# An antibody Fv against a DUF732 protein from Mycobacterium simiae

The starting antibody covers a short loop on its target, the helices flanking that loop, and a stretch running into the C-terminal tail. The target is a DUF732 domain-containing protein from Mycobacterium simiae.

Target sequence: MRTLALLGIAALTTISGPLAHADPDGTGDSAFLATVRGAGIAFTDPDQAIASAKTVCELIGAGKPGPELVGDLIRNNPRLTTDQATRFVGISAKYYCPQQLTDTQASAR

Starting Fv: VH: EVKLVESGGGLVQPGGSRKLSCAASGFTFSNRGMAWVRQAPGKGPEWVAFIGVDGSKTYYADTVTGRFTISRENAKNTLYLEMSSLRSEDTAMYYCARYNFDDDGFFGIDYWGQGTSVTVSS VL: DVVMTQTPLSLPVSLGDQASISCRSSQSLLELTGLIDLHWYLQKPGQSPKLLIYKVSNRFSGVPDRFSGSGSGTDFTLKISRVEAEDLGVYFCSQYNYLPETFGGGTKLEIK

Modelled complex:
């Protein structure tokens, strides 16, 4: 019933409120977010970007076709291009389900 | 070396039951979605059922829904297909299949097992 | 379901010939995303299918460069530049753009 929900992406802004302790970076969460930003994918809510990446991994593990997964990302985030959505899927898998990735050329051995 | 070895096929009467097994080796079984795909003589393959990495997500072809159950034991690297209420149209070679996802974005079956034959005949 | 239609059903050839096998999908595999999980498998006599070409045009590891794939939208082609005896068998296309995964009925490559 539920589709992949990639919530709100907006222009990056500087933090303007009282300085608060940032949650300690998980080993891969900060690297994931930096990589997503480096791919030209903007987001306003880091926790939602991480949650979306984990949902991507659940859907890969459930056998959702790659093109449908990318299509759902675009429908829920119309500012994403196909290239950006595809990169988000790959980055998400690299950081949150790298075990599901394989090198297709090496896997034939 | 990726290996998928099916067993449990054979001759069965209509209305009968069978349980197929697929022993997996050469990869981390718990990291891959798995499927059963069947091929009737002289026909193209037909996807039968899929199971996700942790066993919690299963999907079935309409032709087998309610009669077949896919399951997995990740600790034993084994995939199963329980078949009941078998019909003559279920006669086929049954293949265990591994789904792939890689950094090229390839999503699909990359390895098929050797197959086990199920013949439903009176 | 997406129906995959292959032509011809049988393709008799002489060794050294070029061969061309067609696969057509009942709906475009290119629509929203431009991504195409269209794959080709070879099933040699008495064997299970083996992956040959993935994502339209990429050769799987160990597949000779005489095999090539092309196409987009609804029309896809597998070509063999010089048929060898080891290439004989039945070729299947498949799509995984949409659930469920579906396969063509096959094209038998055989000696005339």
């Amino acid at each position: 019933m539920r589709t992949l929900a990639l919530l709100g992406i907006a222009a990056l802004t500087t933090i303007s409120g009282p300085l608060a302790h940032a949650d300690p970076d998980g080993t891969g969460d900060s690297a994931f977010l930096a990589t997503v930003r480096g791919a030209g994918i903007a987001f306003t809510d880091p926790d939602q970007a991480i949650a979306s990446a984990k949902t991507v991994c659940e859907l890969i593990g459930a056998g959702k076709p790659g093109p449908e997964l990318v299509g759902d990302l675009i429908r829920n985030n119309p500012r994403l291009t196909t290239d950006q959505a595809t990169r988000f899927v790959g980055i998400s898998a690299k950081y949150y389900c790298p075990q599901q990735l394989t090198d297709t050329q090496a896997s034939a051995r | 070396e990726v290996k998928l070895v099916e067993s449990g096929g054979g001759l069965v009467q209509p209305g009968g039951s069978r349980k197929l097994s697929c022993a997996a080796s050469g990869f981390t079984f718990s990291n891959r979605g798995m499927a059963w795909v069947r091929q009737a003589p002289g026909k193209g393959p037909e996807w039968v059922a899929f199971i996700g990495v942790d066993g919690s997500k299963t999907y079935y072809a309409d032709t087998v829904t309610g009669r077949f159950t896919i399951s997995r034991e990740n600790a034993k690297n084994t995939l199963y297909l329980e078949m009941s209420s078998l019909r003559s149209e279920d006669t086929a070679m049954y293949y265990c299949a591994r789904y792939n996802f890689d950094d090229d974005g390839f999503f699909g079956i990359d390895y098929w097992g050797q197959g086990t034959s199920v013949t439903v005949s009176s | 379901d997406v129906v995959m239609t292959q032509t011809p059903l049988s393709l008799p050839v002489s060794l050294g010939d070029q061969a061309s096998i067609s696969c057509r999908s009942s709906q475009s595999l290119l629509e929203l995303t431009g991504l195409i999980d269209l794959h080709w498998y070879l099933q040699k006599p008495g064997q299970s299918p083996k992956l040959l070409i993935y994502k339209v045009s990429n050769r799987f590891s160990g597949v000779p460069d005489r095999f090539s794939g092309s196409g987009s939208g609804t029309d896809f082609t597998l070509k063999i530049s010089r048929v060898e005896a080891e290439d004989l068998g039945v070729y299947f296309c498949s799509q995984y753009n949409y659930l469920p995964e579906t396969f063509g009925g096959g094209t038998k490559l055989e000696i005339k």

All structures and outcomes here come from computer prediction, and none from an assay. HC and LC mark the antibody's heavy and light chains, each numbered sequentially. Every design is compared with the parent sequence, the best one so far.

At the start, the LC loops surround target P65, P67 and V70, while HC CDR-H2 lies on target G61 to G63. HC F101, in CDR-H3, rests against target I60, V89, A93 and L101 and forms a backbone hydrogen bond with target T102.

## The LC loops around target P65 and P67

LC Y98H changes a CDR-L3 tyrosine that only grazes target P65 and E68. Computed binding goes down, and the parent sequence stays. The model finds no reliable pose, and so faint an original contact does little to explain the loss.

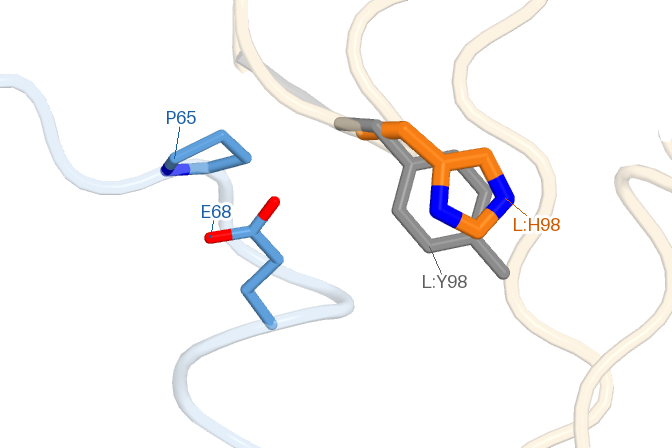
LC Y98H, overlaid on the parent's pose near target P65 and E68, with the old side chain gray, the new one orange and target residues blue. Dashes in these pictures mark polar contacts in a single prediction; the text counts only contacts that most of the models share.

LC T33S/L35F alters neighbors in CDR-L1. Both lie against target P67 and V70; LC L35 also touches target T82, to which the backbone of LC T33 hydrogen-bonds. This design is less likely to bind, by the model, and is dropped. Its pose is uncertain. Losing threonine's methyl group could loosen the fit, or the rigid phenyl ring could crowd it.

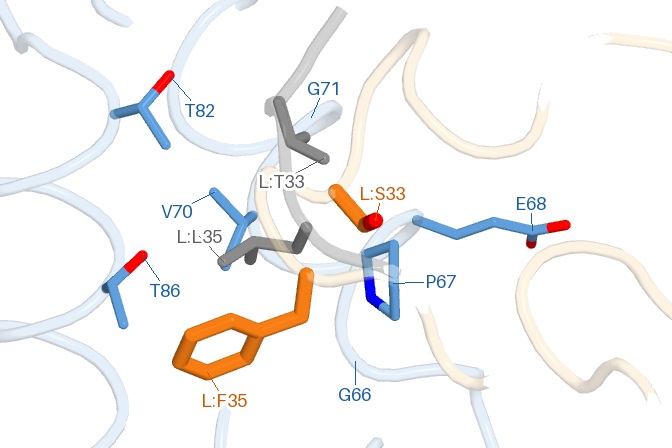
LC T33S/L35F, overlaid on the parent's pose near target P67, V70 and T82.

## CDR-H1, CDR-H3 and the CDR-L1 aspartate

In HC T28Y/G33V/D103E, the first two positions belong to CDR-H1 and have no lasting target contact, while HC D103 in CDR-H3 brushes target L101 and T102. Computed binding goes up, and all three substitutions enter the parent sequence.

HC Y28 now reaches target A108, HC V33 rests on target G61 and G63, and HC E103 lies along target L101. Meanwhile HC D102 loses target T102 and T104, and HC F106 leaves target T104. The added packing probably outweighs these losses. Valine plausibly suits the exposed backbone of the target's glycines, but no substitution can be credited alone.

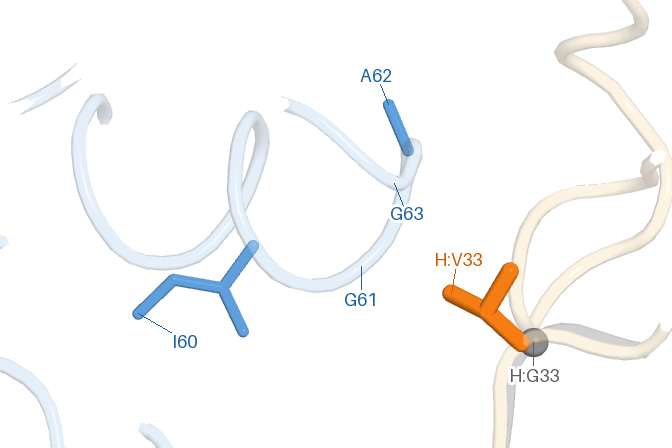
HC G33V beside target I60, G61, A62 and G63.

LC D37N turns a CDR-L1 aspartate that touches target P67 into its neutral amide. Computed binding falls sharply, so the aspartate stays. No dependable pose emerges. Since the two side chains are nearly the same size, charge or hydrogen bonding is a likelier cause than shape.

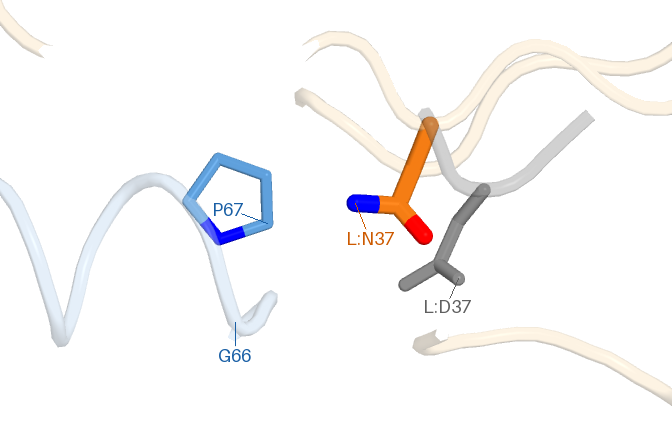
LC D37N beside target G66 and P67.

## The HC face over target I60 to G66

HC F27M/V33Y replaces a CDR-H1 phenylalanine in marginal contact with target D103, along with the valine on target G61 and G63. By the model, this design is far less likely to bind, and it is set aside. It cannot be placed with confidence. Tyrosine may be too large for the valine's space, although removing HC F27, a type of residue that often supports CDR-H1, could also be responsible.

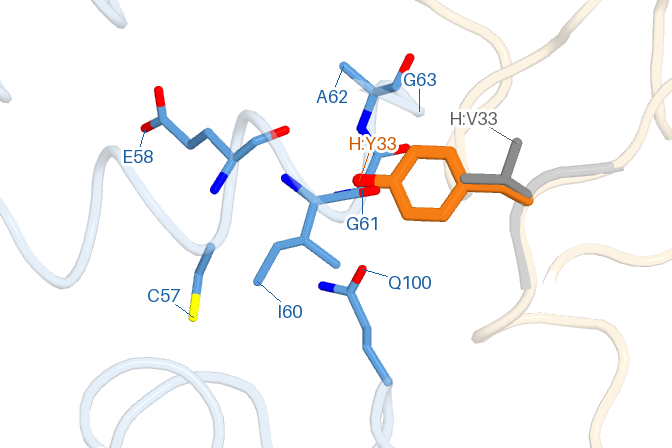
HC F27M/V33Y overlaid on the parent's pose, showing HC V33Y near target I60, G61 and G63.

HC F50W enlarges the CDR-H2 ring that sits on target G63. Computed binding drops steeply, and the parent sequence is unchanged. The pose is again unresolved. The indole may simply need more room than there is against the target's loop.

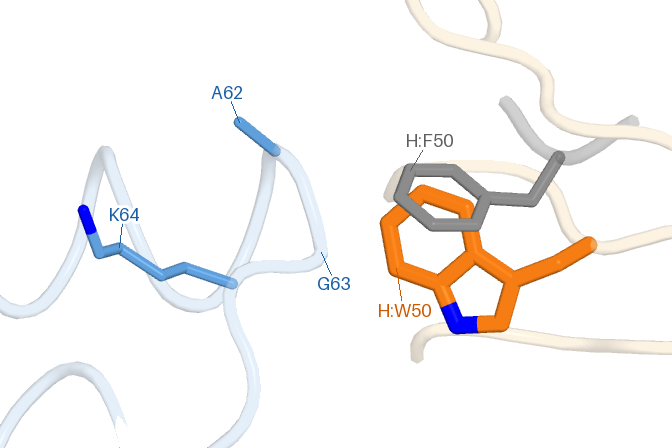
HC F50W beside target A62, G63 and K64.

HC F101V/F107I exchanges both of these CDR-H3 rings for branched aliphatic side chains. In the parent sequence, HC F101 contacts target I60, V89 and L101, and HC F107 covers target G63, K64 and P65. The model rates the design less likely to bind, so it is discarded.

HC V101 keeps target I60 and the backbone pairing with target T102, but no longer reaches target V89 or L101. HC I107 makes no stable contact, and the backbone of LC L99 loses its hydrogen bond to target E68. Reduced hydrophobic coverage is a reasonable explanation, though the two positions' shares cannot be separated.

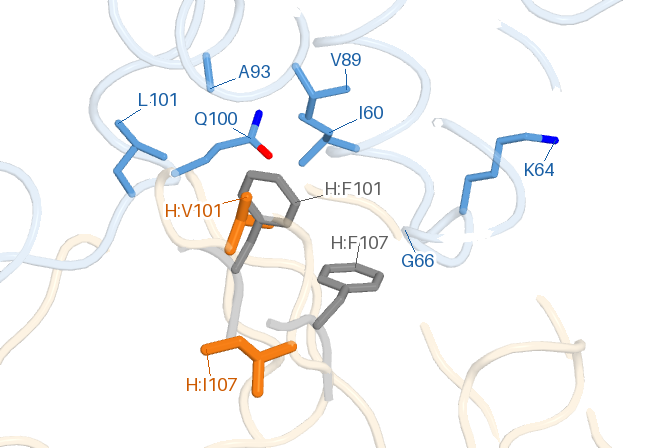
HC F101V/F107I near target I60, K64, G66, V89 and L101.

## The edge of CDR-L3

LC Y98H now goes into the parent sequence carrying HC T28Y/G33V/D103E, where the tyrosine still only skims target P65 and E68. Computed binding goes up, and the histidine is kept.

LC H98 is as peripheral as the tyrosine was, but LC L32 gains a contact with target R75. The local contacts do not explain why the same substitution lowered computed binding earlier. Its effect may depend on the rest of the sequence, so it is weak evidence of a preference for histidine.

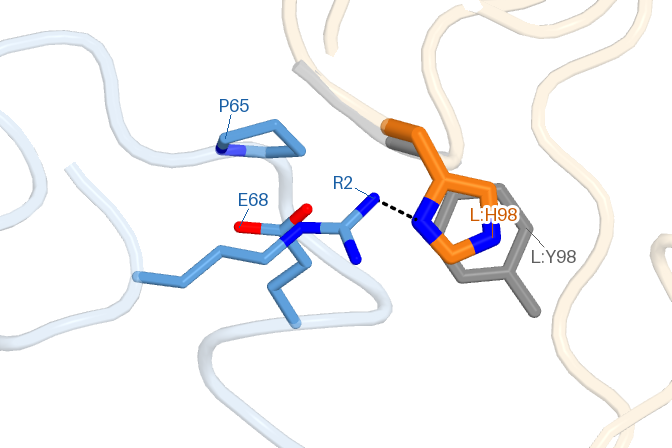
LC Y98H near target R2, P65 and E68.

## CDR-H2, CDR-H3 and the patch around target P67

HC F50N/N100S puts a polar amide in place of the ring on target G63 and shortens a CDR-H3 asparagine that has no consistent target contact. The result is much less likely to bind, by the model, and neither substitution is retained.

HC S100 hydrogen-bonds to target T102, but HC N50 loses hold of the target and the pose moves. HC F101 leaves target V89, and LC L32 leaves target G71 and R75. The new hydrogen bond apparently cannot make up for the lost packing, and either substitution could have caused the movement.

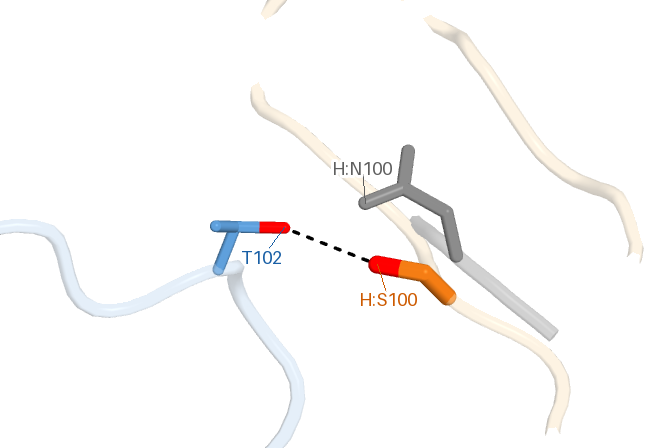
HC N100S beside target T102.

LC L35W/D37F introduces aromatic rings at the leucine touching target P67, V70 and T82 and at the aspartate touching target P67. Computed binding goes far down, and the design is dropped. The model settles on no clear pose. Rings often stack well on proline, but here they may overfill the site, and the aspartate's charge is also gone.

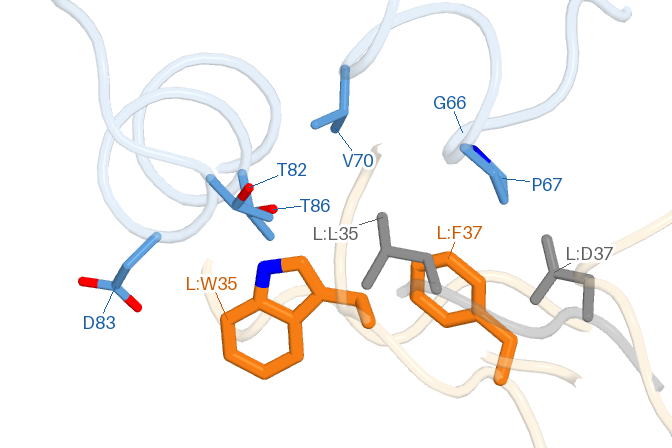
LC L35W/D37F near target P67, V70, T82 and T86.

HC F106P changes a CDR-H3 residue with no persistent target contact in the parent sequence. The model finds this design far less likely to bind, so the phenylalanine remains.

The proline makes no steady contact either, yet the pose changes. HC V53 loses its packing and backbone hydrogen bond at target G61, and HC V33 leaves target G63. HC N31 gains target P98, and HC F107 gains target T86 and V89. Proline restricts the backbone and lacks an amide hydrogen, so it may reshape CDR-H3 enough to disturb the neighboring loops.

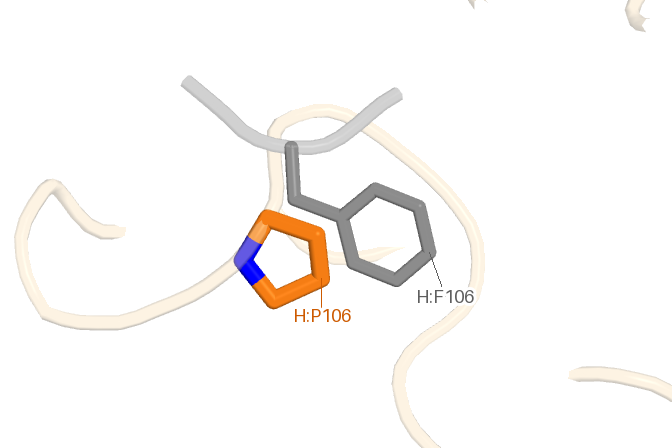
HC F106P, with no target residue near enough to draw.

LC D37Y places a phenol ring at the aspartate next to target P67. Computed binding goes down, and the parent sequence stands. LC Y37 touches both target G66 and P67, while LC L32 loses target G71. Wider local contact seems not to repay what is lost with the aspartate.

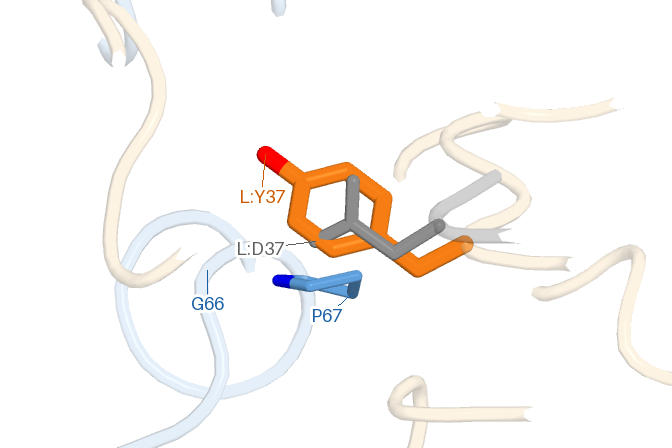
LC D37Y beside target G66 and P67.

LC D37N revisits the same contact with target P67, this time with LC H98 present. Computed binding falls a long way, and the substitution is not kept. LC N37 still touches target P67, but LC L32 comes away from target G71, I74 and R75.

Every replacement tried at LC D37 removes the negative charge, and every such design fares worse. No salt bridge to the target is seen, so the carboxylate may act indirectly, perhaps by holding CDR-L1 in shape.

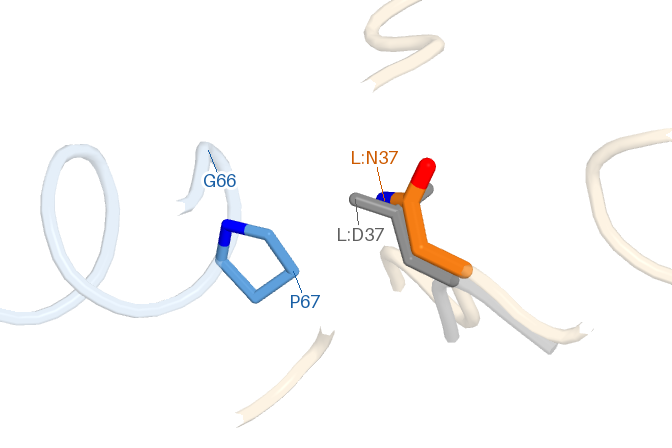
LC D37N next to target G66 and P67.

## The HC loops near target V89 and G66

HC G105L adds a side chain to a CDR-H3 glycine that makes no regular contact with the target. This design is more likely to bind, by the model, and becomes the parent sequence. HC L105 settles against target T86 and V89. As the only substitution, it can take the credit, probably because leucine covers nonpolar helix surface that glycine cannot reach.

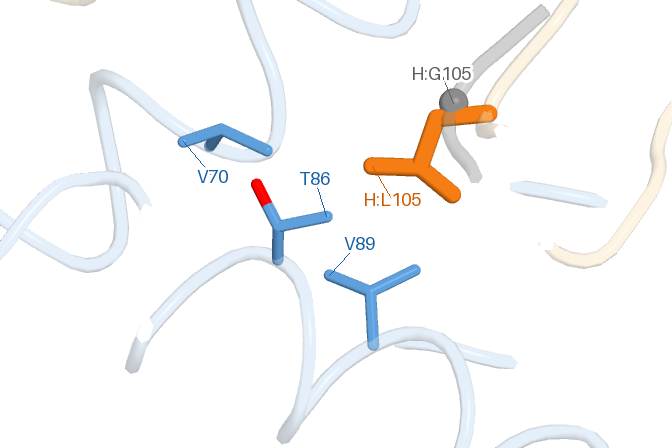
HC G105L near target V70, T86 and V89.

HC F50I/F107S replaces the CDR-H2 ring on target G63 and the CDR-H3 ring that now lies on target G66. Computed binding goes up, and both substitutions are carried forward.

HC I50 only lightly touches target G63, while HC S107 hydrogen-bonds to the backbone of target G66. The pose adjusts: HC F101 gains target G66 but gives up target A93 and L101, LC F60 meets target Q105, and LC L99 regains its backbone hydrogen bond to target E68. HC R32 loses its bond to the backbone of target Q100.

Smaller side chains may let the target's loop seat differently. Serine offers a hydrogen bond that isoleucine at HC 107 could not, and isoleucine at HC 50 stays nonpolar without tryptophan's bulk. Neither substitution is tested alone.

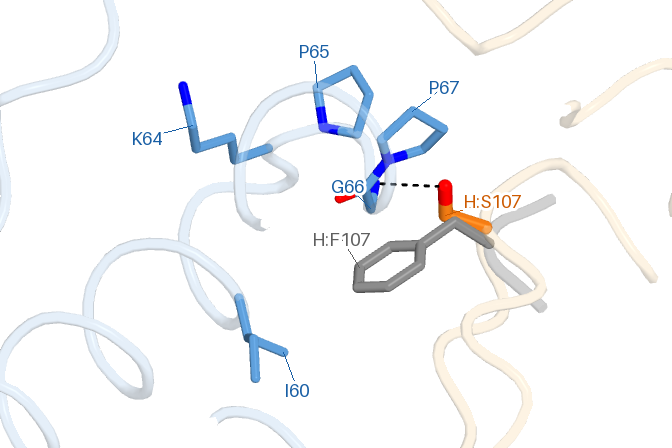
HC F107S near target I60, K64, P65, G66 and P67.

## What this surface favors

The best design combines HC T28Y/G33V/F50I/D103E/G105L/F107S with LC Y98H. By the model, it is far more likely to bind than the starting Fv, and its interface is predicted with confidence.

Final Fv: VH: EVKLVESGGGLVQPGGSRKLSCAASGFYFSNRVMAWVRQAPGKGPEWVAIIGVDGSKTYYADTVTGRFTISRENAKNTLYLEMSSLRSEDTAMYYCARYNFDEDLFSGIDYWGQGTSVTVSS VL: DVVMTQTPLSLPVSLGDQASISCRSSQSLLELTGLIDLHWYLQKPGQSPKLLIYKVSNRFSGVPDRFSGSGSGTDFTLKISRVEAEDLGVYFCSQYNHLPETFGGGTKLEIK

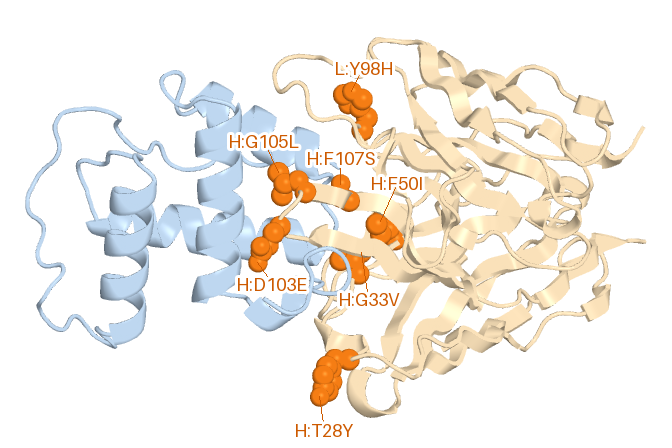
The final complex, with the target pale blue, the binder pale orange and side chains that differ from the start shown as orange spheres.

The predictions favor hydrophobic CDR-H3 side chains against the target's helices. In the final model, HC F101 covers target I60, G66 and V89, and HC L105 covers target V70 and T86. Beside them, HC E103 forms a salt bridge with target K94, and HC R32, N100 and the F101 backbone hydrogen-bond to target T102.

Along target G61 to G66, the predictions favor compact side chains and bonds to the exposed backbone. HC V33 supplies packing, HC I50 is nonpolar and modest in size, and HC V53, HC S107 and LC Y96 bond to target G61, G66 and G63, respectively. The gains involving HC 33, 50, 103 and 107 all come from combined substitutions, so these preferences are tentative.

Around target P67 and V70, the predictions favor the original LC T33, L35 and D37, with LC L32 lying along target G71, I74 and R75. They argue against neutral replacements for LC D37, tryptophan at HC 50 and proline at HC 106. Less certainly, they also disfavor aromatic rings at LC 35 and HC 33, asparagine at HC 50, and a smaller side chain at HC 101.